Our target was the [ribosomal protein bS18]-alanine N-acetyltransferase from Bacillota.

Its sequence was: MTNDKENLTLRACSINNLSHLLRIENRCFDNPWTINMLVSEILNQDTHFLCLCKDDEMVGYISLWLVLDNANINNLAIDKPFQNSGYGSYLLNKSIEALKTKNIKEVTLEVRQSNEAALKLYKANGFDIIGVRKDYYIKPTEHAYIMSKRI

We started from this 69-residue minibinder: DDEEKRENQAYFEELKVRAQKIMREGSSILDIFAVKKAHPTMIGLLGAQNPDVPAIQAELEKFAEKVLN

The predicted pose of the binder on its target:
């Protein structure tokens, strides 16, 4: 049996990836990043914007903003055809392994309290809730959990 | 769509007030992250071509410099 996680590559996103990134962004989020924001993230030295590809097809991406020894998951998306197949955990784990070589000690994120899929993903990968930001999200208004993993 | 524009402006002002409160009261890297995470929604509500977008980004840069220095 062929392992369908074979032929996965994780690499820095580049300007050549913009059209695929924008497509996934628009398919996955109600408030997608603009093309200018995607360019800014790709070019920012303090951001690690990583693309997961299966063969030549983009599966998903993660953006992490690094400040001192801390990283924040700014964005994490898996394209709809690849959702619910373990690619989210794969991308998250491989991205965190890469951060260990950069002297990062803690990874944090914010997430809607109602986002059960994301909460399950992060908890399964060793993230704990460390706080709440009241009414952090809009459309609709919702609290955010602040989650953290020490690495 | 004038009603949608008014609703978006109201949401933008609400989010702006929340972000400014974090920047005024905050002093940690987590607070920098919280403000940055709000930016895509703020920009989406204004429209990417709005002339106020650069000022929003500059405000975060000033806050981050204050916290880190």
């Amino acid at each position: 049996m062929t392992n369908d996680k074979e032929n996965l590559t994780l690499r820095a996103c580049s300007i050549n990836n913009l059209s695929h990134l924008l497509r996934i962004e628009n398919r996955c989020f109600d408030n997608p990043w603009t093309i200018n924001m995607l360019v800014s993230e790709i070019l920012n030295q303090d951001t690690h914007f990583l693309c997961l590809c299966k063969d030549d097809e983009m599966v998903g991406y993660i953006s992490l903003w690094l400040v001192l020894d801390n990283a924040n998951i700014n964005n994490l998306a898996i394209d709809k055809p690849f959702q619910n197949s373990g690619y989210g955990s794969y991308l998250l784990n491989k991205s965190i392994e890469a951060l260990k070589t950069k002297n990062i000690k803690e990874v944090t994120l914010e997430v809607r309290q109602s986002n059960e899929a994301a909460l399950k993903l992060y908890k399964a990968n060793g993230f704990d809730i460390i706080g709440v930001r009241k009414d952090y999200y809009i459309k609709p208004t919702e609290h955010a959990y602040i989650m953290s993993k020490r690495i | 769509d004038d009603e949608e524009k008014r609703e978006n402006q109201a949401y933008f002002e609400e989010l702006k007030v929340r972000a400014q409160k974090i920047m005024r009261e905050g002093s940690s890297i987590l607070d920098i992250f919280a403000v940055k995470k709000a930016h895509p929604t703020m920009i989406g509500l204004l429209g990417a071509q709005n002339p106020d977008v650069p000022a929003i980004q500059a405000e975060l840069e000033k806050f981050a410099e204050k916290v880190l220095n």

Every structure and outcome you will hear about was computed, so stronger and weaker refer to predictions and never to measured affinities.

The first mutant combined p.Arg18Ile, in the binder's first helix, with p.Ser28Thr, in a loop. Arg18 had leaned on the target's Asp135 and hydrogen-bonded to the backbone of Asp135 and Tyr137, while Ser28 had no consistent partner. Predicted affinity increased, and this became the working design. Ile18 gave up the hydrogen bonds and lay against the target's Tyr136, and Thr28 still had no partner. A branched hydrocarbon suits an aromatic ring, so position 18 was the likelier contributor, although the substitutions were not tested separately.

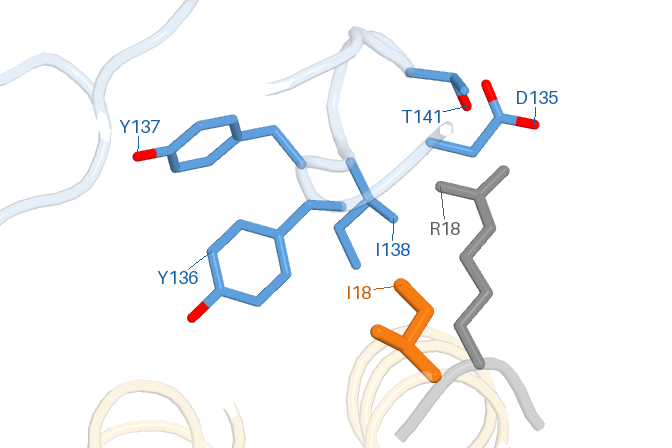
Here is p.Arg18Ile near target Asp135, Tyr136 and Tyr137, with the old side chain gray, the new one orange and the target's residues blue. Only one of the repeated predictions is pictured each time, with dashes for its possible hydrogen bonds; only those that persist from model to model count as bonds in the text.

Next came p.Glu14Ile in the first helix and p.Leu30Glu in the second. Glu14 had touched the target's Ile138, and Leu30 its Thr108. Predicted binding was far weaker, so neither was kept. The binder could not be placed reliably, which left no new contacts to interpret. One possibility was that a carboxylate was costly to bury where leucine had sat.

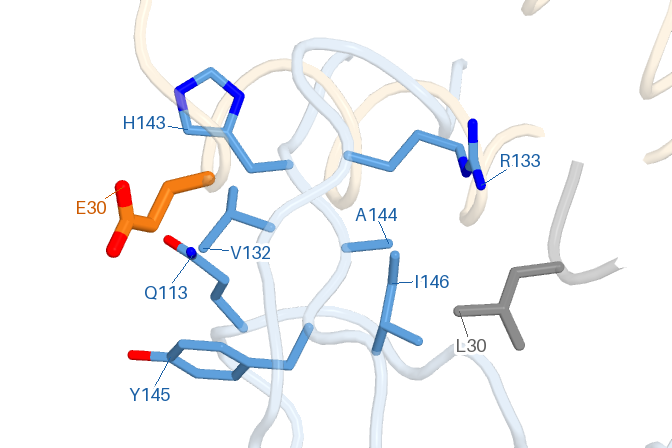
The p.Leu30Glu substitution is overlaid on the earlier design's pose, near target Val132, Arg133 and Ile146.

Another mutant paired p.Leu30Arg with p.Phe33Ser, both in the second helix. Leu30 had rested on the target's Thr108, and Phe33 had spread across its strand residues Trp65, Val67, Asn70, Ala71 and Asn72. The modelled interaction got much weaker, and the working design stood. Again no trustworthy arrangement emerged. Making two hydrophobic side chains polar probably removed much of the surface that seated this helix.

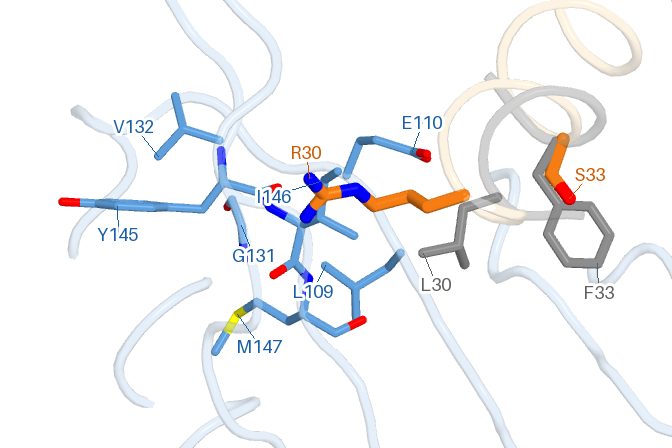
Here p.Phe33Ser and p.Leu30Arg are overlaid on the earlier design's pose, with target Leu109, Glu110, Tyr145 and Ile146.

Then we had p.Tyr11Thr with p.Leu30Lys. Tyr11, in the first helix, had lain against the target's Ile138 and Lys139, and Leu30 against its Thr108. Predicted affinity decreased sharply, and the pair was dropped. The binder's placement was too uncertain to give contacts. Three different charged residues at position 30 had now accompanied large losses, which suggested a need for a nonpolar side chain, though each had come with another substitution.

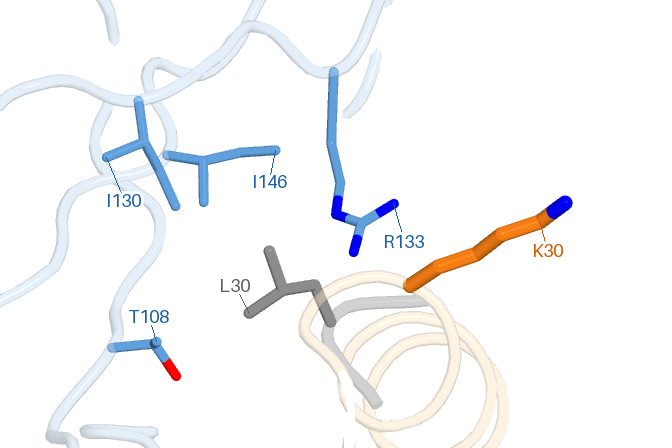
This view shows p.Leu30Lys among target Thr108, Ile130, Arg133 and Ile146.

The following mutant carried p.Tyr11Glu and p.Pro40Leu. Tyr11 had been touching the target's Ile138 and Lys139, while Pro40, in the second helix, had only grazed its Met37 and Glu41. Predicted binding was far stronger, and both substitutions entered the working design.

Glu11 kept both neighbours and added a salt bridge to the target's Lys139. Leu40 nestled among the target's Trp33, Met37, Glu41 and Trp65. Elsewhere, binder Ile29 gained contact with target Leu68, and binder Lys37 lost a hydrogen bond to the backbone of target Glu110. Leucine plausibly filled a largely hydrophobic patch that proline could hardly reach, and it is also more comfortable in a helix. The new charge pair might have helped as well, so neither substitution could take sole credit.

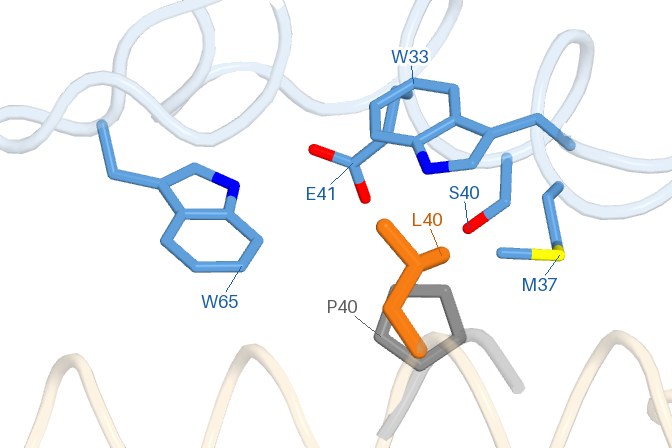
Here p.Pro40Leu faces target Trp33, Met37, Glu41 and Trp65.

On that background came p.Asp31His and p.Lys37Arg, both in the second helix. Asp31 had formed a salt bridge with the target's Arg133. Lys37 had formed one with its Glu110, touched Trp65 and Asn74, and hydrogen-bonded to the backbone of Ile73. Predicted affinity was essentially unchanged, and the mutant was not adopted. His31 only brushed Arg133, and binder Leu30 lost its backbone hydrogen bond to that residue. Arg37 kept the salt bridge and packing, moved its hydrogen bond to the target's Asn74 backbone, and reached Tyr136. Gains and losses may have cancelled, or both may have been small.

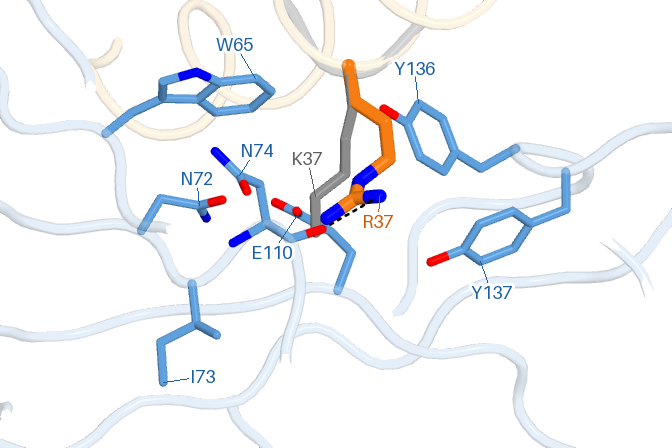
The p.Lys37Arg substitution appears with target Trp65, Ile73, Asn74, Glu110 and Tyr136.

Staying in the second helix, we came to p.Ile29Glu with p.Phe33Ser. Ile29 had touched the target's Val67, Leu68 and Asn70, beside the patch from Trp65 to Asn72 covered by Phe33. The modelled interaction got far weaker, and both were discarded. With no dependable placement for the binder, I could only infer that an acid and a small polar residue were poor cover for this partly hydrophobic surface.

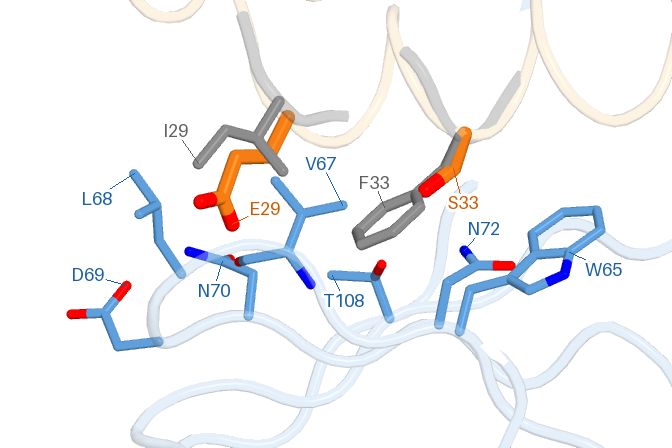
Here p.Phe33Ser and p.Ile29Glu are overlaid on the earlier design's pose, beside target Trp65, Val67, Leu68 and Asn70.

The next pair was p.Ile29Val and p.Lys36Glu. Ile29 had contacted the target's Val67, Leu68 and Asn70, and Lys36, two turns along, had lain against its Trp65. Predicted binding was weaker, so the working design stayed. Val29 no longer reached the target's Leu68, while Glu36 still touched Trp65. The shorter side chain may have cost packing, and the reversed charge may have been unwelcome near the target's Glu41, which Lys36 had paired with in the starting design.

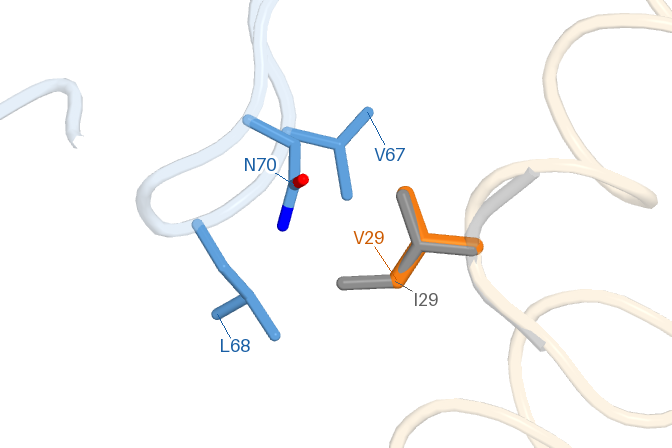
This is p.Ile29Val beside target Val67, Leu68 and Asn70.

After that, p.Phe33Ser was combined with p.Gly44Pro, later in the same helix. Phe33 had covered the target's Trp65, Val67, Asn70, Ala71 and Asn72, while Gly44 had skimmed its Thr34 and Met37. There was a large decrease in predicted affinity, and neither was retained. Ser33 reached only Asn72. Pro44 settled against Thr34 and Met37, but binder Leu40 lost the target's Glu41. Removing the aromatic ring was a likely cause, although proline could also have strained the helix.

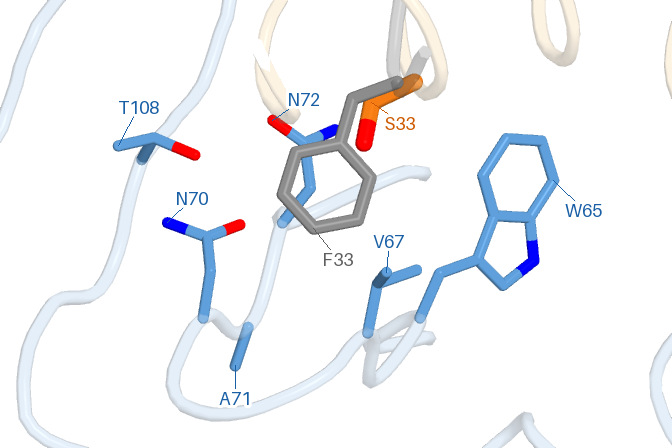
Here is p.Phe33Ser with target Trp65, Val67, Asn70, Ala71 and Asn72.

We then had p.Glu14Asp and p.Ala34Glu. Glu14 had touched the target's Ile138. Ala34, in the second helix, had sat against its Arg133 and Tyr136, with a hydrogen bond from the binder backbone to that tyrosine. The modelled interaction got weaker, and the mutant was set aside. Asp14 found no lasting partner, and Glu34 made a salt bridge with Arg133 but lost Tyr136. Binder Ile32 and Ile43 picked up target Val67 and Ser40, respectively, yet binder Glu11, Leu15 and Ile18 all lost packing. Extra bulk at position 34 may have pushed the target's Tyr136 loop away from the first helix.

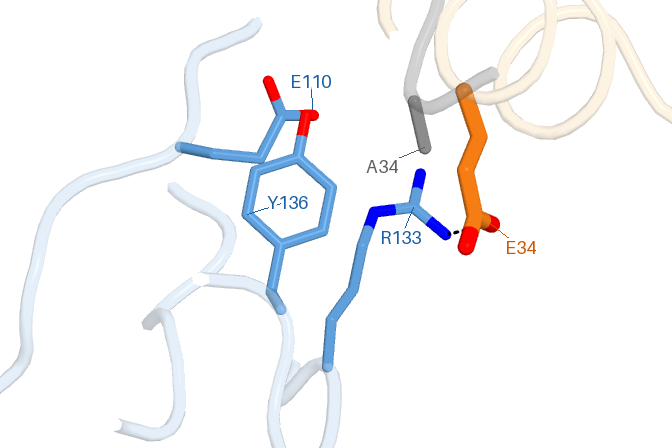
The p.Ala34Glu substitution is drawn with target Glu110, Arg133 and Tyr136.

Another mutant brought p.Ala34Ile and p.Thr41Val into the second helix. Ala34 had been tucked against the target's Arg133 and Tyr136, and Thr41 had made glancing contact with its Met37. Predicted affinity decreased, leaving the working design in place. Val41 remained peripheral, and Ile34 kept only Arg133. Binder Ile43 gained target Ser40, but binder Glu14, Leu15 and Ile18 came away from the target's Ile138 and Tyr136. A hydrophobic replacement had acted much like a charged one, which pointed to size as the trouble at position 34.

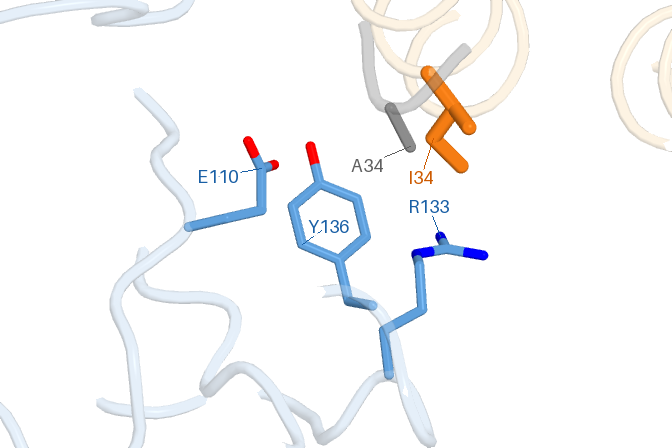
Here p.Ala34Ile is seen with target Glu110, Arg133 and Tyr136.

In the first helix, p.Glu11Asp came with p.Ile22Tyr. Glu11 had touched the target's Ile138 and paired with its Lys139, while Ile22 had rested on its Tyr136. Predicted binding was weaker, and the pair was not kept. Asp11 preserved the contacts, salt bridge included, and Tyr22 still met Tyr136. However, binder Ile18 and Ala34 both lost that tyrosine, even as binder Lys37 gained it and Ile43 gained target Ser40. The larger ring at position 22 perhaps disturbed the fit around Tyr136.

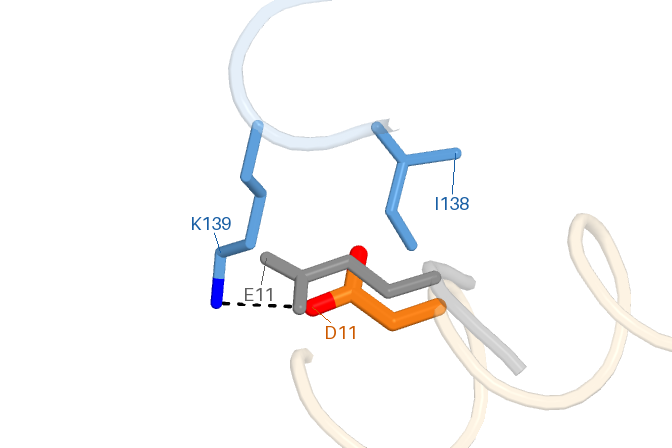
This view shows p.Glu11Asp beside target Ile138 and Lys139.

Next were p.Glu11Tyr, which restored the starting residue, and p.Lys36Thr. Glu11 had engaged the target's Ile138 and Lys139, and Lys36 its Trp65. The modelled interaction got much weaker, so both were dropped. Tyr11 kept its neighbours without the salt bridge, and Thr36 still touched Trp65. Binder Leu40 lost target Trp33 and Met37, and the binder's Leu68 lost the target's Leu68. This was consistent with a useful charge pair at position 11, though threonine might also have unsettled the second helix.

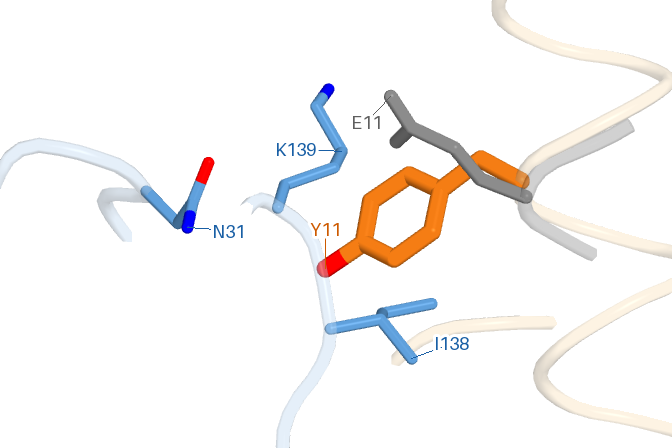
Here is p.Glu11Tyr with target Asn31, Ile138 and Lys139.

The following mutant joined p.Ala34Glu to p.Leu40Lys. Ala34 had adjoined the target's Arg133 and Tyr136, and Leu40 its Trp33, Met37, Glu41 and Trp65. Predicted affinity decreased steeply, and the working design stood. Glu34 again traded Tyr136 for a salt bridge to Arg133, and binder Glu14, Leu15 and Ile18 lost their packing. Lys40 kept all of leucine's neighbours, so contacts alone did not explain the size of the drop. Burying a charge among tryptophans and methionine probably added a penalty.

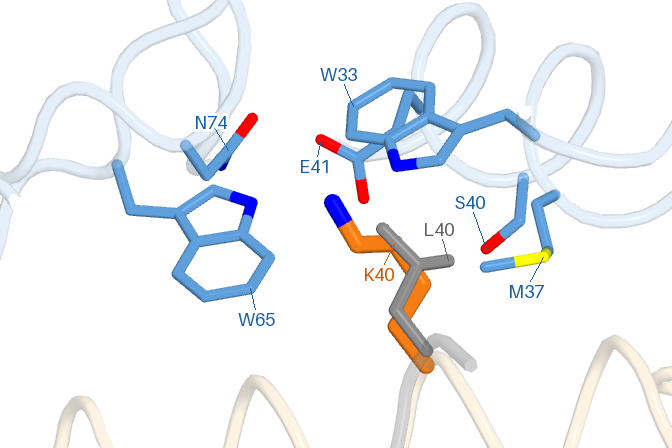
The p.Leu40Lys substitution sits among target Trp33, Met37, Glu41 and Trp65.

Then came p.Glu14Phe with p.Ile29Val. Glu14 had met the target's Ile138, and Ile29 its Val67, Leu68 and Asn70. Predicted binding was weaker, and neither was carried forward. Phe14 spread over the target's Asp135, Ile138 and Thr141, binder Leu45 reached Ile138, and binder Lys37 regained its hydrogen bond to the backbone of target Glu110. Against that, Val29 again fell short of target Leu68, binder Glu11 lost its salt bridge, and Ile18 lost target Tyr136. The added contacts apparently mattered less than those given up.

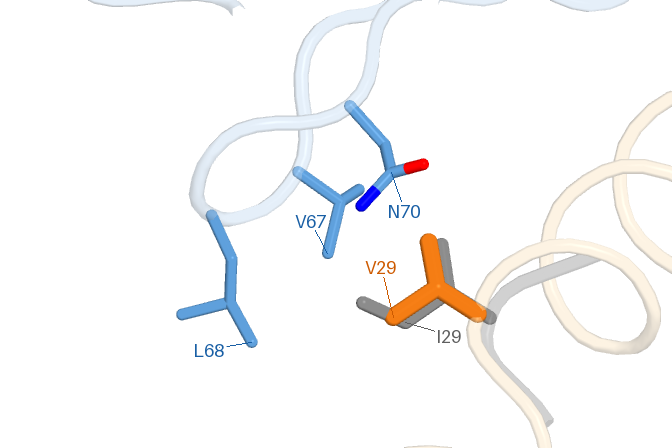
Here p.Ile29Val appears with target Val67, Leu68 and Asn70.

We moved on to p.Ile18Glu and p.Leu30Glu. Ile18 had lain against the target's Tyr136, while Leu30 had touched its Thr108 and hydrogen-bonded through the binder backbone to Arg133. The modelled interaction got far weaker, and the mutant was discarded. The binder sat differently, with Glu18 lacking a regular partner and Glu30 just brushing Arg133. Binder Glu14, Ile22 and Ile29 lost contacts too. Two acids likely could not replace the nonpolar packing, in keeping with the earlier charged substitutions at position 30.

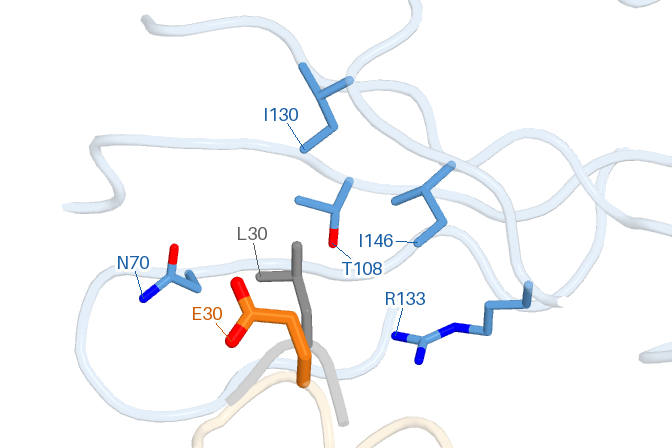
This is p.Leu30Glu with target Asn70, Thr108, Ile130, Arg133 and Ile146.

Another mutant combined p.Ala34Glu with p.Leu68Asn, in the third helix. Ala34 had fitted against the target's Arg133 and Tyr136, and the binder's Leu68 against the target's Val67 and Leu68. Predicted affinity decreased, and the working design was retained. Asn68 lost Val67, while Glu34 once more bridged to Arg133 and lost Tyr136. Binder Ile32 and Ile43 gained contacts, but Glu11, Glu14 and Leu15 lost packing against the target's Ile138 and Lys139. Crowding at position 34 again seemed likely, perhaps compounded by reduced hydrophobic contact from the third helix.

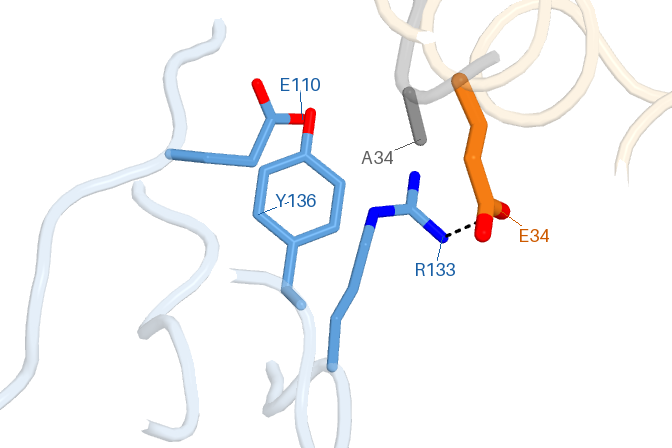
Here is p.Ala34Glu beside target Glu110, Arg133 and Tyr136.

The best design overall therefore carried p.Tyr11Glu, p.Arg18Ile, p.Ser28Thr and p.Pro40Leu. Its predicted binding was far stronger than that of the starting design, and its interface was modelled with confidence.

Its sequence was: DDEEKRENQAEFEELKVIAQKIMREGSTILDIFAVKKAHLTMIGLLGAQNPDVPAIQAELEKFAEKVLN

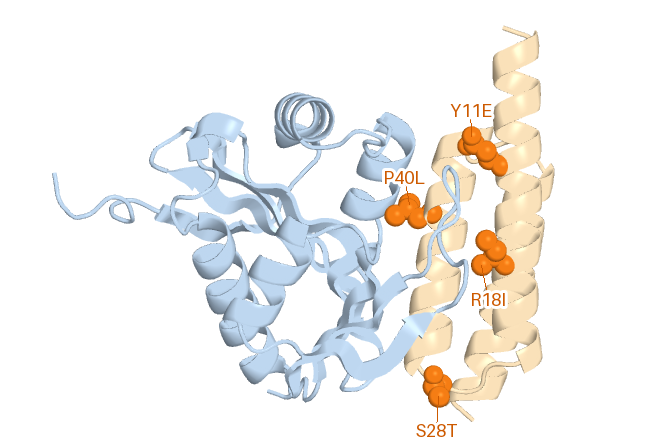
The whole final complex shows the target in pale blue and the binder in pale orange, with side chains that differ from the start as orange spheres.

So what did this target want from a binder? Because substitutions came in pairs, the preferences at single positions remained inferences. The predictions favored a second helix with hydrophobic anchors: Ile29 reaching the target's Val67 and Leu68, Leu30 on its Thr108, an aromatic Phe33 across its strands, and Leu40 among its Trp33, Met37 and Trp65. They favored a small residue at binder position 34, leaving room for the target's Tyr136, and keeping Lys36 against its Trp65. Binder Asp31 and Lys37 supplied salt bridges, though histidine and arginine were tolerated there together.

On the first helix, the predictions favored glutamate at position 11 facing the target's Lys139, and isoleucines at 18 and 22 against its Tyr136. On the third, they favored keeping Leu68. The things to avoid were charges at the hydrophobic anchors, smaller side chains at 29 or 33, and extra bulk at 34, even when that bulk brought a new salt bridge.